Our target is a DRBM domain-containing protein from Terriglobia, possibly a single domain of it: MFRALSGFKAQCDDLSLMVVSEFDEWRVIVHGPGVLLQGSRQYGQAKAKDHALLMAKTYLEEVKGKGPQELPEPDWQPTGPEDWLVWKS

Our starting binder is an antibody Fv: VH: EVQLLESGPELVRLGASVKVSCKASGYTIDRYFTYWVKQSHGKSLEWIGYIHARLGVTSYNQKFKGKATLTVDKSSSTAFMHLNSLTSEDSAVYYCARIGPRPYYYTGIAYWGQGTSVTVSS VL: DIVMTQAAPSVPVTPGESVSISCRSSKSLVDSSGNNYLYWFLQRPGQSPQLLIYRASNRYSGVPDRFSGSGSGTAFTLRISKVEAEDVGVYYCMQSLNLPLTFGGGTKLDVK

Predicted starting complex, target first:
Amino acid sequence: MFRALSGFKAQCDDLSLMVVSEFDEWRVIVHGPGVLLQGSRQYGQAKAKDHALLMAKTYLEEVKGKGPQELPEPDWQPTGPEDWLVWKS
Amino acid sequence: EVQLLESGPELVRLGASVKVSCKASGYTIDRYFTYWVKQSHGKSLEWIGYIHARLGVTSYNQKFKGKATLTVDKSSSTAFMHLNSLTSEDSAVYYCARIGPRPYYYTGIAYWGQGTSVTVSS
Amino acid sequence: DIVMTQAAPSVPVTPGESVSISCRSSKSLVDSSGNNYLYWFLQRPGQSPQLLIYRASNRYSGVPDRFSGSGSGTAFTLRISKVEAEDVGVYYCMQSLNLPLTFGGGTKLDVK
């Protein structure tokens, strides 16, 4: 029996942001070319989305060495089955 | 002024563990990635990993997964690297580091600790 | 992993001369906005690494203008014009395009 995960995804620069609901907690994932970041669990969908954006901003500024980033709220979309196969494998 | 002060030299036996500290001053340690880098005697630099306590992110070079554990204690403004199951290959100088400068121009890993020498003896 | 190669392990030089240090990457370090994620460090004897050049061609604060970086994609060069005795040490390139972050093997500048 396979279980589909509930969540939302968005694009920000070259980064893919994903927030995944697990009961009362939300996992926060940011990935891109040669990078996968998993952040602290959050306790709400809005907080998880905010945390994902903060992770993306901080990564671009501190790891990529880009100037200060002001990332607008992206267009969040529901996750689909292909999103889970990539990160579950 | 941004400063990273590492703990002193360590002489440890095979199979033991060691914990290297990196005390930050001049900034809020949990709001930056802290990088850890290994330099074996006479050899190049190896990135061990980095940690960002506020984000809850820790990333490791695959080579060091299971060997190194990175943590941050916000109250003491100190980052730690724990190395377990030490072998002679773990004898090296270990650096902590941070990107600089803020606020407008992140340029690269510019702030480095002075290094902690770890010597593993049989 | 992106492999960083510095083919010359050492380069002898006389003060006042110019020298170039090469670094190659196993993959292109340029992103979609044209930035090359290539960095140069100097490690003087007994000291921590010191950042010289960020994103291939930009001098870090306080670095003399006799240091310059060039190159793009997979081939990069650090040039030191009018070398001084204090330039002695080992020069490392590093990439930050992909994790793990990786360094070149280093090039020792042997100043007479």

Numbering runs sequentially along each chain. Binder residues are labelled heavy or light, and all others belong to the target. Every structure and binding effect here comes from computation, and none has been measured.

Let's look at the site. A helical stretch runs from H51 to K64, followed by a loop from G65 to P68. Alongside lie strand residues V35, L37 and Q38, and loop residues D14, P33, G34, G39 and S40. At the start, the heavy chain covers most of the helix, while the light chain meets K64, K66 and the region around G34. Each step mutates the best design so far, which we'll call the working design.

## Step 1: light L99E

Light L99E is predicted to make the antibody bind better. In CDR-L3, the leucine rests against V35 and forms a backbone-to-backbone hydrogen bond with G34. Glutamate keeps the bond and gives up the packing. That greasy contact seems dispensable, though the contacts don't explain the gain. We carry the mutation forward.

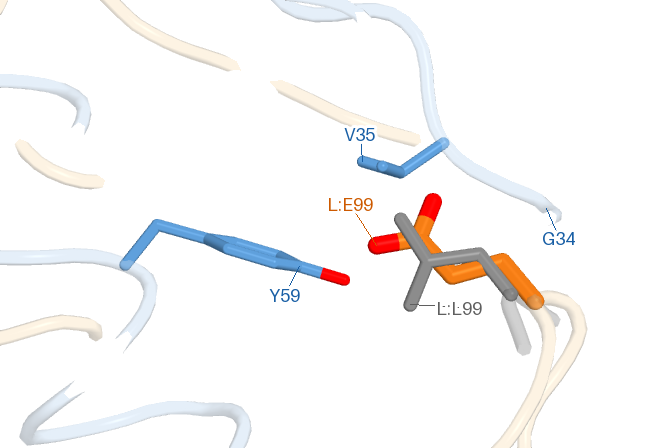
Light L99E near G34, V35 and Y59, with the old side chain gray, the new one orange and target residues blue. Only one of the repeated predictions is pictured each time, with dashes for its possible hydrogen bonds; a bond that most other predictions lack is treated as absent in the text.

## Step 2: light N98D

Versus the working design, light N98D is predicted to bind about equally well. This CDR-L3 asparagine lies against G34, whereas aspartate only grazes P33, G34 and K64. The new charge forms no salt bridge, which may be why it adds nothing. We keep the asparagine.

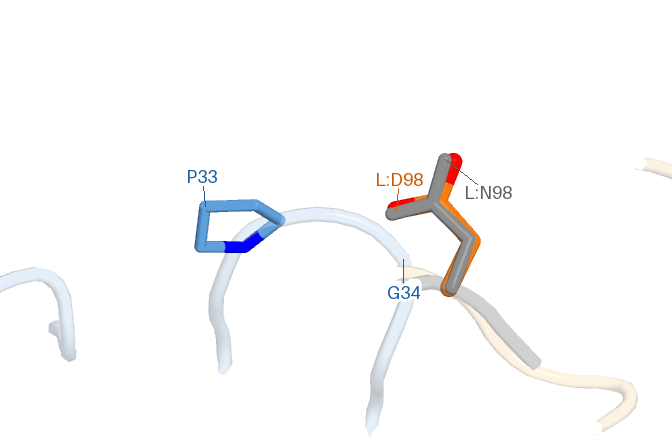
Light N98D beside the target's P33 and G34.

## Step 3: heavy F33K and light L97W

The binder bearing heavy F33K and light L97W is predicted to engage far less tightly than the working design. Heavy F33, in CDR-H1, covers T58, E62 and V63 and has a backbone hydrogen bond to E62. Light L97 bonds to K64 through its backbone. The variant cannot be placed reliably, so we have no new contacts to read. Trading a ring for a charge could be costly, but so could the bulky tryptophan. We drop both.

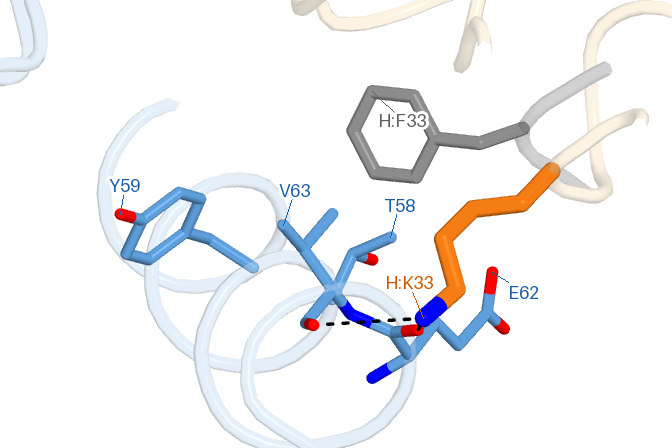
Heavy F33K with T58, Y59, E62 and V63.

## Step 4: heavy F33D and light N35T

The variant with heavy F33D and light N35T shows greatly reduced predicted binding. Again, no trustworthy pose emerges. Light N35, in CDR-L1, only brushes K66 to begin with, so suspicion falls on heavy F33: aspartate would remove the ring and put a negative charge near E62. Neither mutation is isolated, and neither stays.

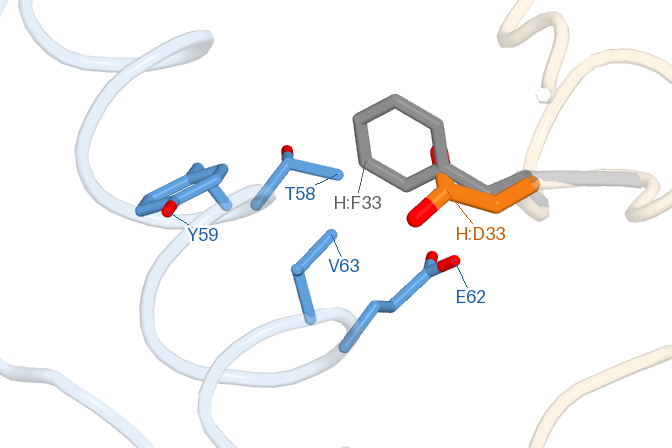
Heavy F33D, laid onto the earlier design's pose, with T58, Y59, E62 and V63.

## Step 5: heavy Y32M and heavy Y50L

Together, heavy Y32M and heavy Y50L make the antibody bind worse in the model. In CDR-H1, methionine hardly reaches E62, where tyrosine sat against it. In CDR-H2, leucine preserves the contact with V63. Elsewhere, contacts appear with Y59 and V35, but heavy H52 leaves T58 and light S96 loses its bond to K64. Smaller side chains may let the interface shift. We set the pair aside.

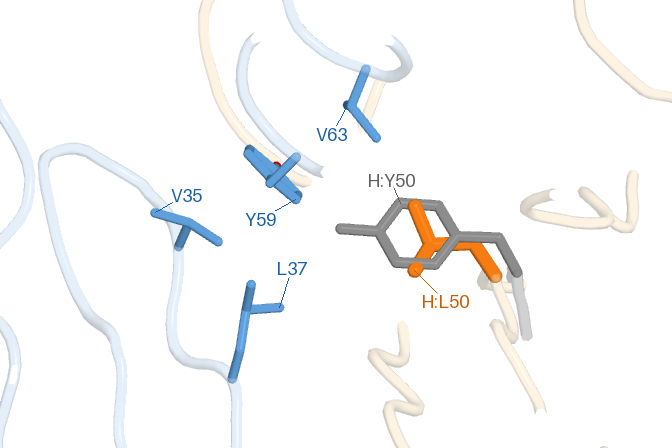
Heavy Y50L among V35, L37, Y59 and V63.

## Step 6: heavy I99Q

Against the working design, heavy I99Q is expected to bind worse. This CDR-H3 isoleucine leans on E62. Glutamine does too, and adds a hydrogen bond to the E62 backbone. But heavy Y32 and heavy H52 lose their packing, and heavy F33 loses its own bond to E62. The new bond apparently comes at the neighbours' expense, so isoleucine stays.

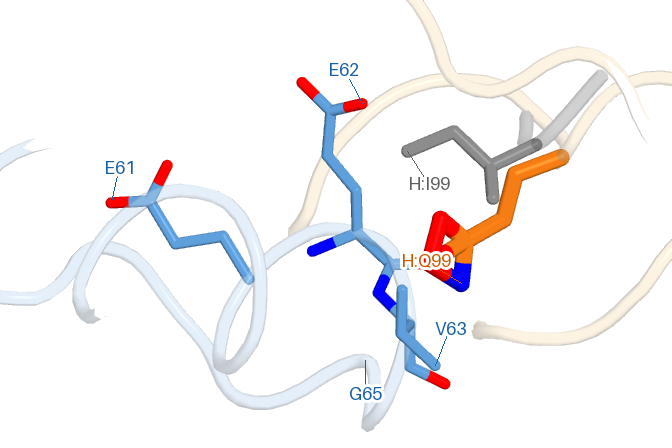
Heavy I99Q near E61, E62, V63 and G65.

## Step 7: heavy Y50L

The binder bearing heavy Y50L alone is predicted to engage less tightly. Leucine still meets V63, and heavy F33 and light E99 gain contacts with Y59. However, heavy Y32 comes off E62, heavy H52 comes off T58, and heavy R102 loses a salt bridge to E61. The tyrosine may help position the surrounding loops, and its loss could account for step 5. We retain it.

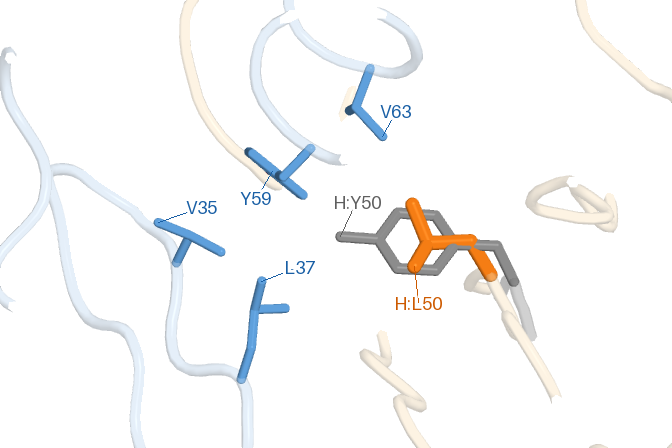
Heavy Y50L on its own, with V35, L37, Y59 and V63.

## Step 8: heavy I99V and light N35D

The variant with heavy I99V and light N35D shows improved predicted binding. Valine keeps the contact with E62 using a smaller nonpolar side chain. Aspartate, like the asparagine before it, only skims K66, although its charge suits a nearby lysine. Light S32 also gains a hydrogen bond to D14. We can't divide the credit, and both mutations join the working design.

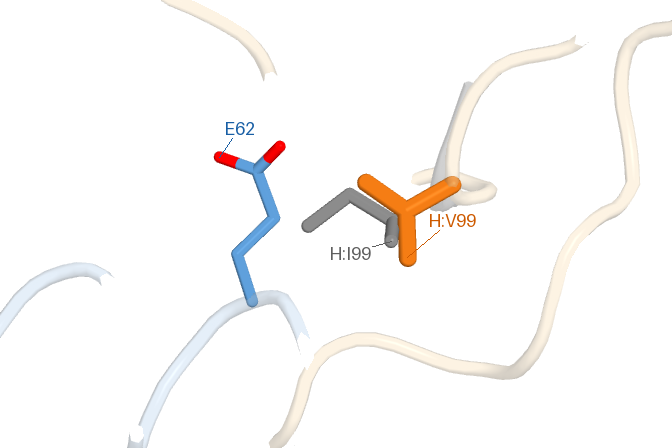
Heavy I99V next to the target's E62.

## Step 9: heavy Y104D

Heavy Y104D makes the antibody a better binder, by prediction. In the working design, this CDR-H3 tyrosine has only a glancing contact with G67. Aspartate is similarly peripheral, near G67 and P68. The ring seems unnecessary here, but the contacts offer no clear reason for the improvement. We adopt the aspartate.

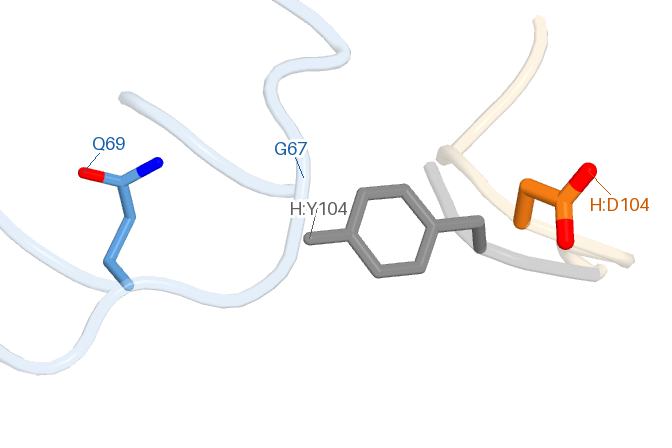
Heavy Y104D near G67 and Q69.

## Step 10: heavy G56Q

Versus the working design, heavy G56Q is computed to bind far worse. This CDR-H2 glycine just skirts Q38, G39 and S40. Glutamine contacts S40 and hydrogen-bonds to it, but neighbouring heavy L55 loses its backbone bonds to that same residue. Light D31 also comes close to the like-charged D14. Glycine may permit a backbone shape or close approach that glutamine prevents, and we keep it.

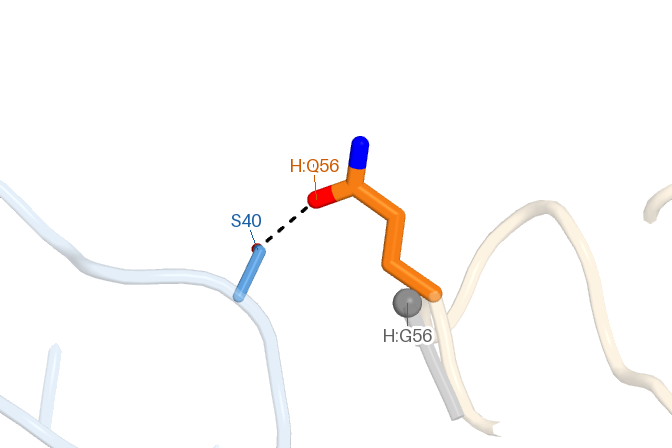
Heavy G56Q beside the target's S40.

## Step 11: heavy L55A

The binder bearing heavy L55A is expected to engage far less tightly. In CDR-H2, leucine nestles against L54, M55 and T58 while its backbone bonds to S40 and H51. Alanine retains only the T58 contact and the H51 bond, and added packing by other residues doesn't compensate. The leucine probably both covers a hydrophobic patch and holds the backbone against S40. It stays.

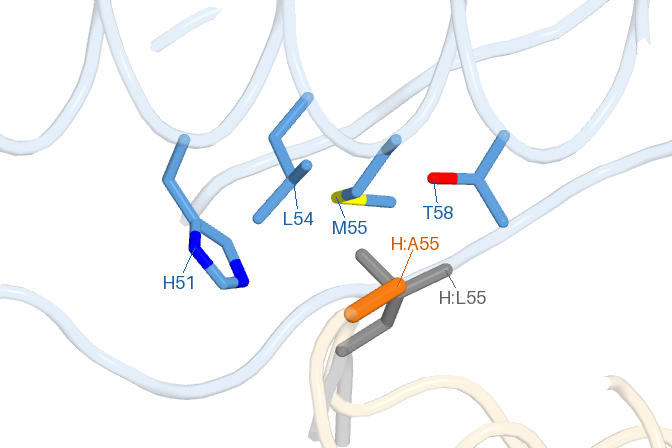
Heavy L55A with H51, L54, M55 and T58.

## Step 12: heavy L55Y and heavy D104E

The variant with heavy L55Y and heavy D104E shows much weaker modelled binding. Tyrosine lies against H51, L54 and T58 and keeps the H51 bond, but loses M55 and the bonds to S40. Glutamate remains at the fringe, near P68. The losses resemble those with alanine, which points toward the tyrosine without proving it responsible. We take neither.

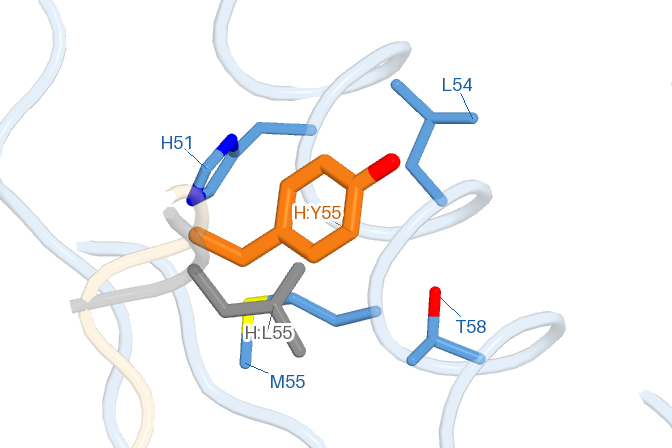
Heavy L55Y with H51, L54, M55 and T58.

## Step 13: light L97E

Light L97E makes the antibody bind worse in the prediction. This CDR-L3 position keeps its backbone hydrogen bond to K64, and glutamate adds a salt bridge to that lysine. So the contacts alone don't explain the loss. Perhaps the bridge fails to repay the cost of stripping water from the charges. Leucine remains.

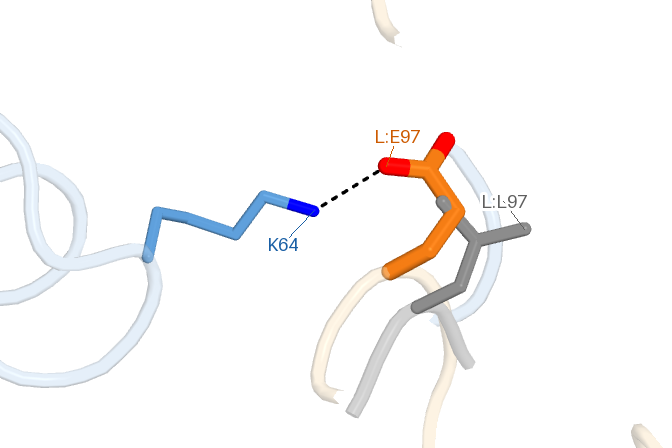
Light L97E beside the target's K64.

## Step 14: heavy Y32H and light S96N

Compared with the working design, heavy Y32H with light S96N is predicted to bind better. Histidine keeps a ring against E62 and adds a hydrogen bond to it. In CDR-L3, asparagine preserves the backbone bond to K64 and adds a bond to the backbone of V63, at the helix's end. Heavy F33 also gains contact with T58, and heavy V57 with M55. Either mutation could be helping, since each adds a bond while keeping what was there. Both go forward.

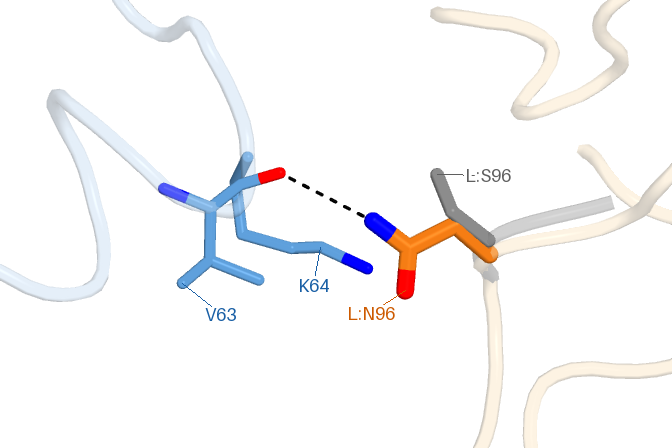
Light S96N with V63 and K64.

## Step 15: heavy G56M

The binder bearing heavy G56M is modelled as engaging less tightly than the working design. By now, the glycine has its own backbone hydrogen bond to S40. Methionine replaces that with side-chain packing, and heavy L55 again loses its bonds to S40. A polar and a nonpolar side chain have caused the same disruption, suggesting that this turn needs glycine. We leave it in place.

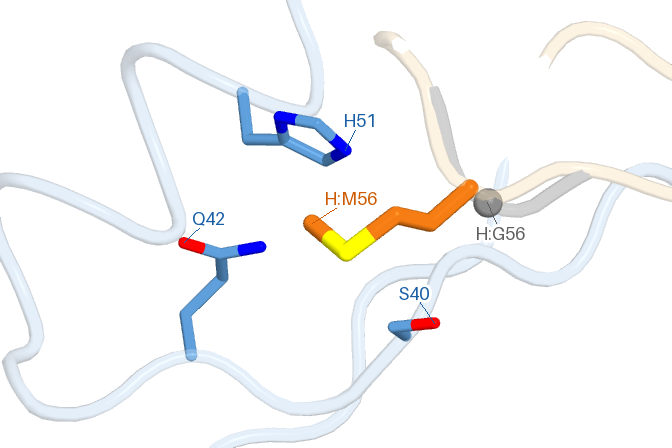
Heavy G56M near S40, Q42 and H51.

## Step 16: heavy F33L and heavy L55I

The variant with heavy F33L and heavy L55I shows sharply reduced predicted binding. At heavy position 33, leucine holds on to E62 but loses T58, Y59 and V63. At heavy position 55, isoleucine keeps the hydrophobic contacts but loses the backbone-to-backbone bond with S40. Light D35 also loses the salt bridge it has by now formed with K66. Shape seems to matter beyond hydrophobicity, though we can't apportion the loss. We discard both.

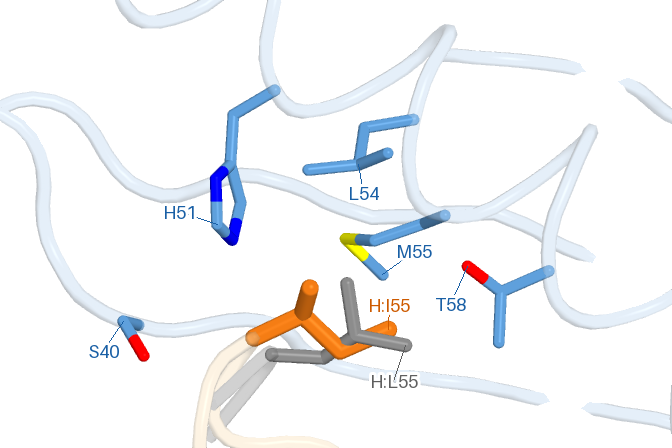
Heavy L55I with S40, H51, L54, M55 and T58.

## Step 17: heavy R102Q and light S33D

With heavy R102Q and light S33D, the antibody is predicted to bind about as well as before. Neither arginine nor glutamine makes a lasting target contact at this CDR-H3 position. In CDR-L1, aspartate turns the serine's hydrogen bond with K66 into a salt bridge. But it sits near the negative D13, and light D35 loses its own bridge to K66. These effects may cancel, and the working design stands.

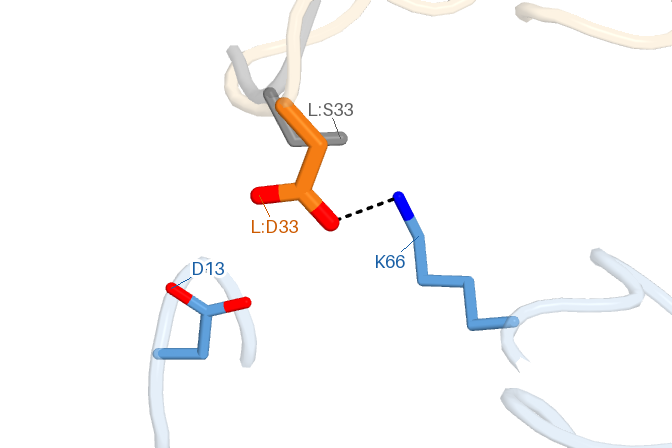
Light S33D with the target's D13 and K66.

## What the target wants

The best design overall is the one from step 14: VH: EVQLLESGPELVRLGASVKVSCKASGYTIDRHFTYWVKQSHGKSLEWIGYIHARLGVTSYNQKFKGKATLTVDKSSSTAFMHLNSLTSEDSAVYYCARVGPRPDYYTGIAYWGQGTSVTVSS VL: DIVMTQAAPSVPVTPGESVSISCRSSKSLVDSSGDNYLYWFLQRPGQSPQLLIYRASNRYSGVPDRFSGSGSGTAFTLRISKVEAEDVGVYYCMQNLNEPLTFGGGTKLDVK

It carries heavy Y32H, I99V and Y104D, and light N35D, S96N and L99E. Its predicted binding is far better than the starting antibody's, and its interface is modelled with confidence.

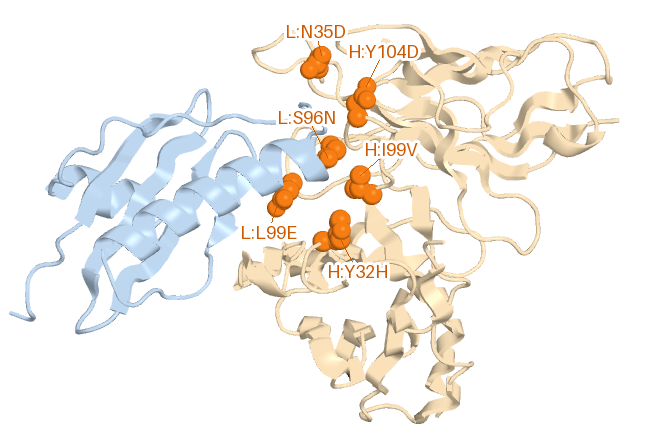
The final complex, with the target pale blue, the binder pale orange and side chains that differ from the start as orange spheres.

Along the helix, the predictions favor an aromatic ring at heavy F33, spanning T58, Y59, E62 and V63, though every replacement came with a second mutation. They favor tyrosine over leucine at heavy position 50. Around E62, the best design uses a hydrogen-bonding histidine at heavy position 32 and a compact nonpolar residue at heavy position 99.

The clearest preference is for heavy L55 and heavy G56: a leucine fitted against L54, M55 and T58, then a glycine that appears to let the backbone bond to S40.

On the light chain, the favored design bonds to V63 and K64 through light N96 and the backbone of light L97. It surrounds K66 with polar and acidic groups, including light D31 and light D35. Acidic residues are also favored at light position 99 and heavy position 104, for reasons the contacts leave open.

The predictions argue against shrinking or charging heavy F33, reshaping heavy L55, or adding a side chain at heavy G56. They give no reward for further acids near K64 or K66. And they warn against any new bond that costs its neighbours the contacts they already have.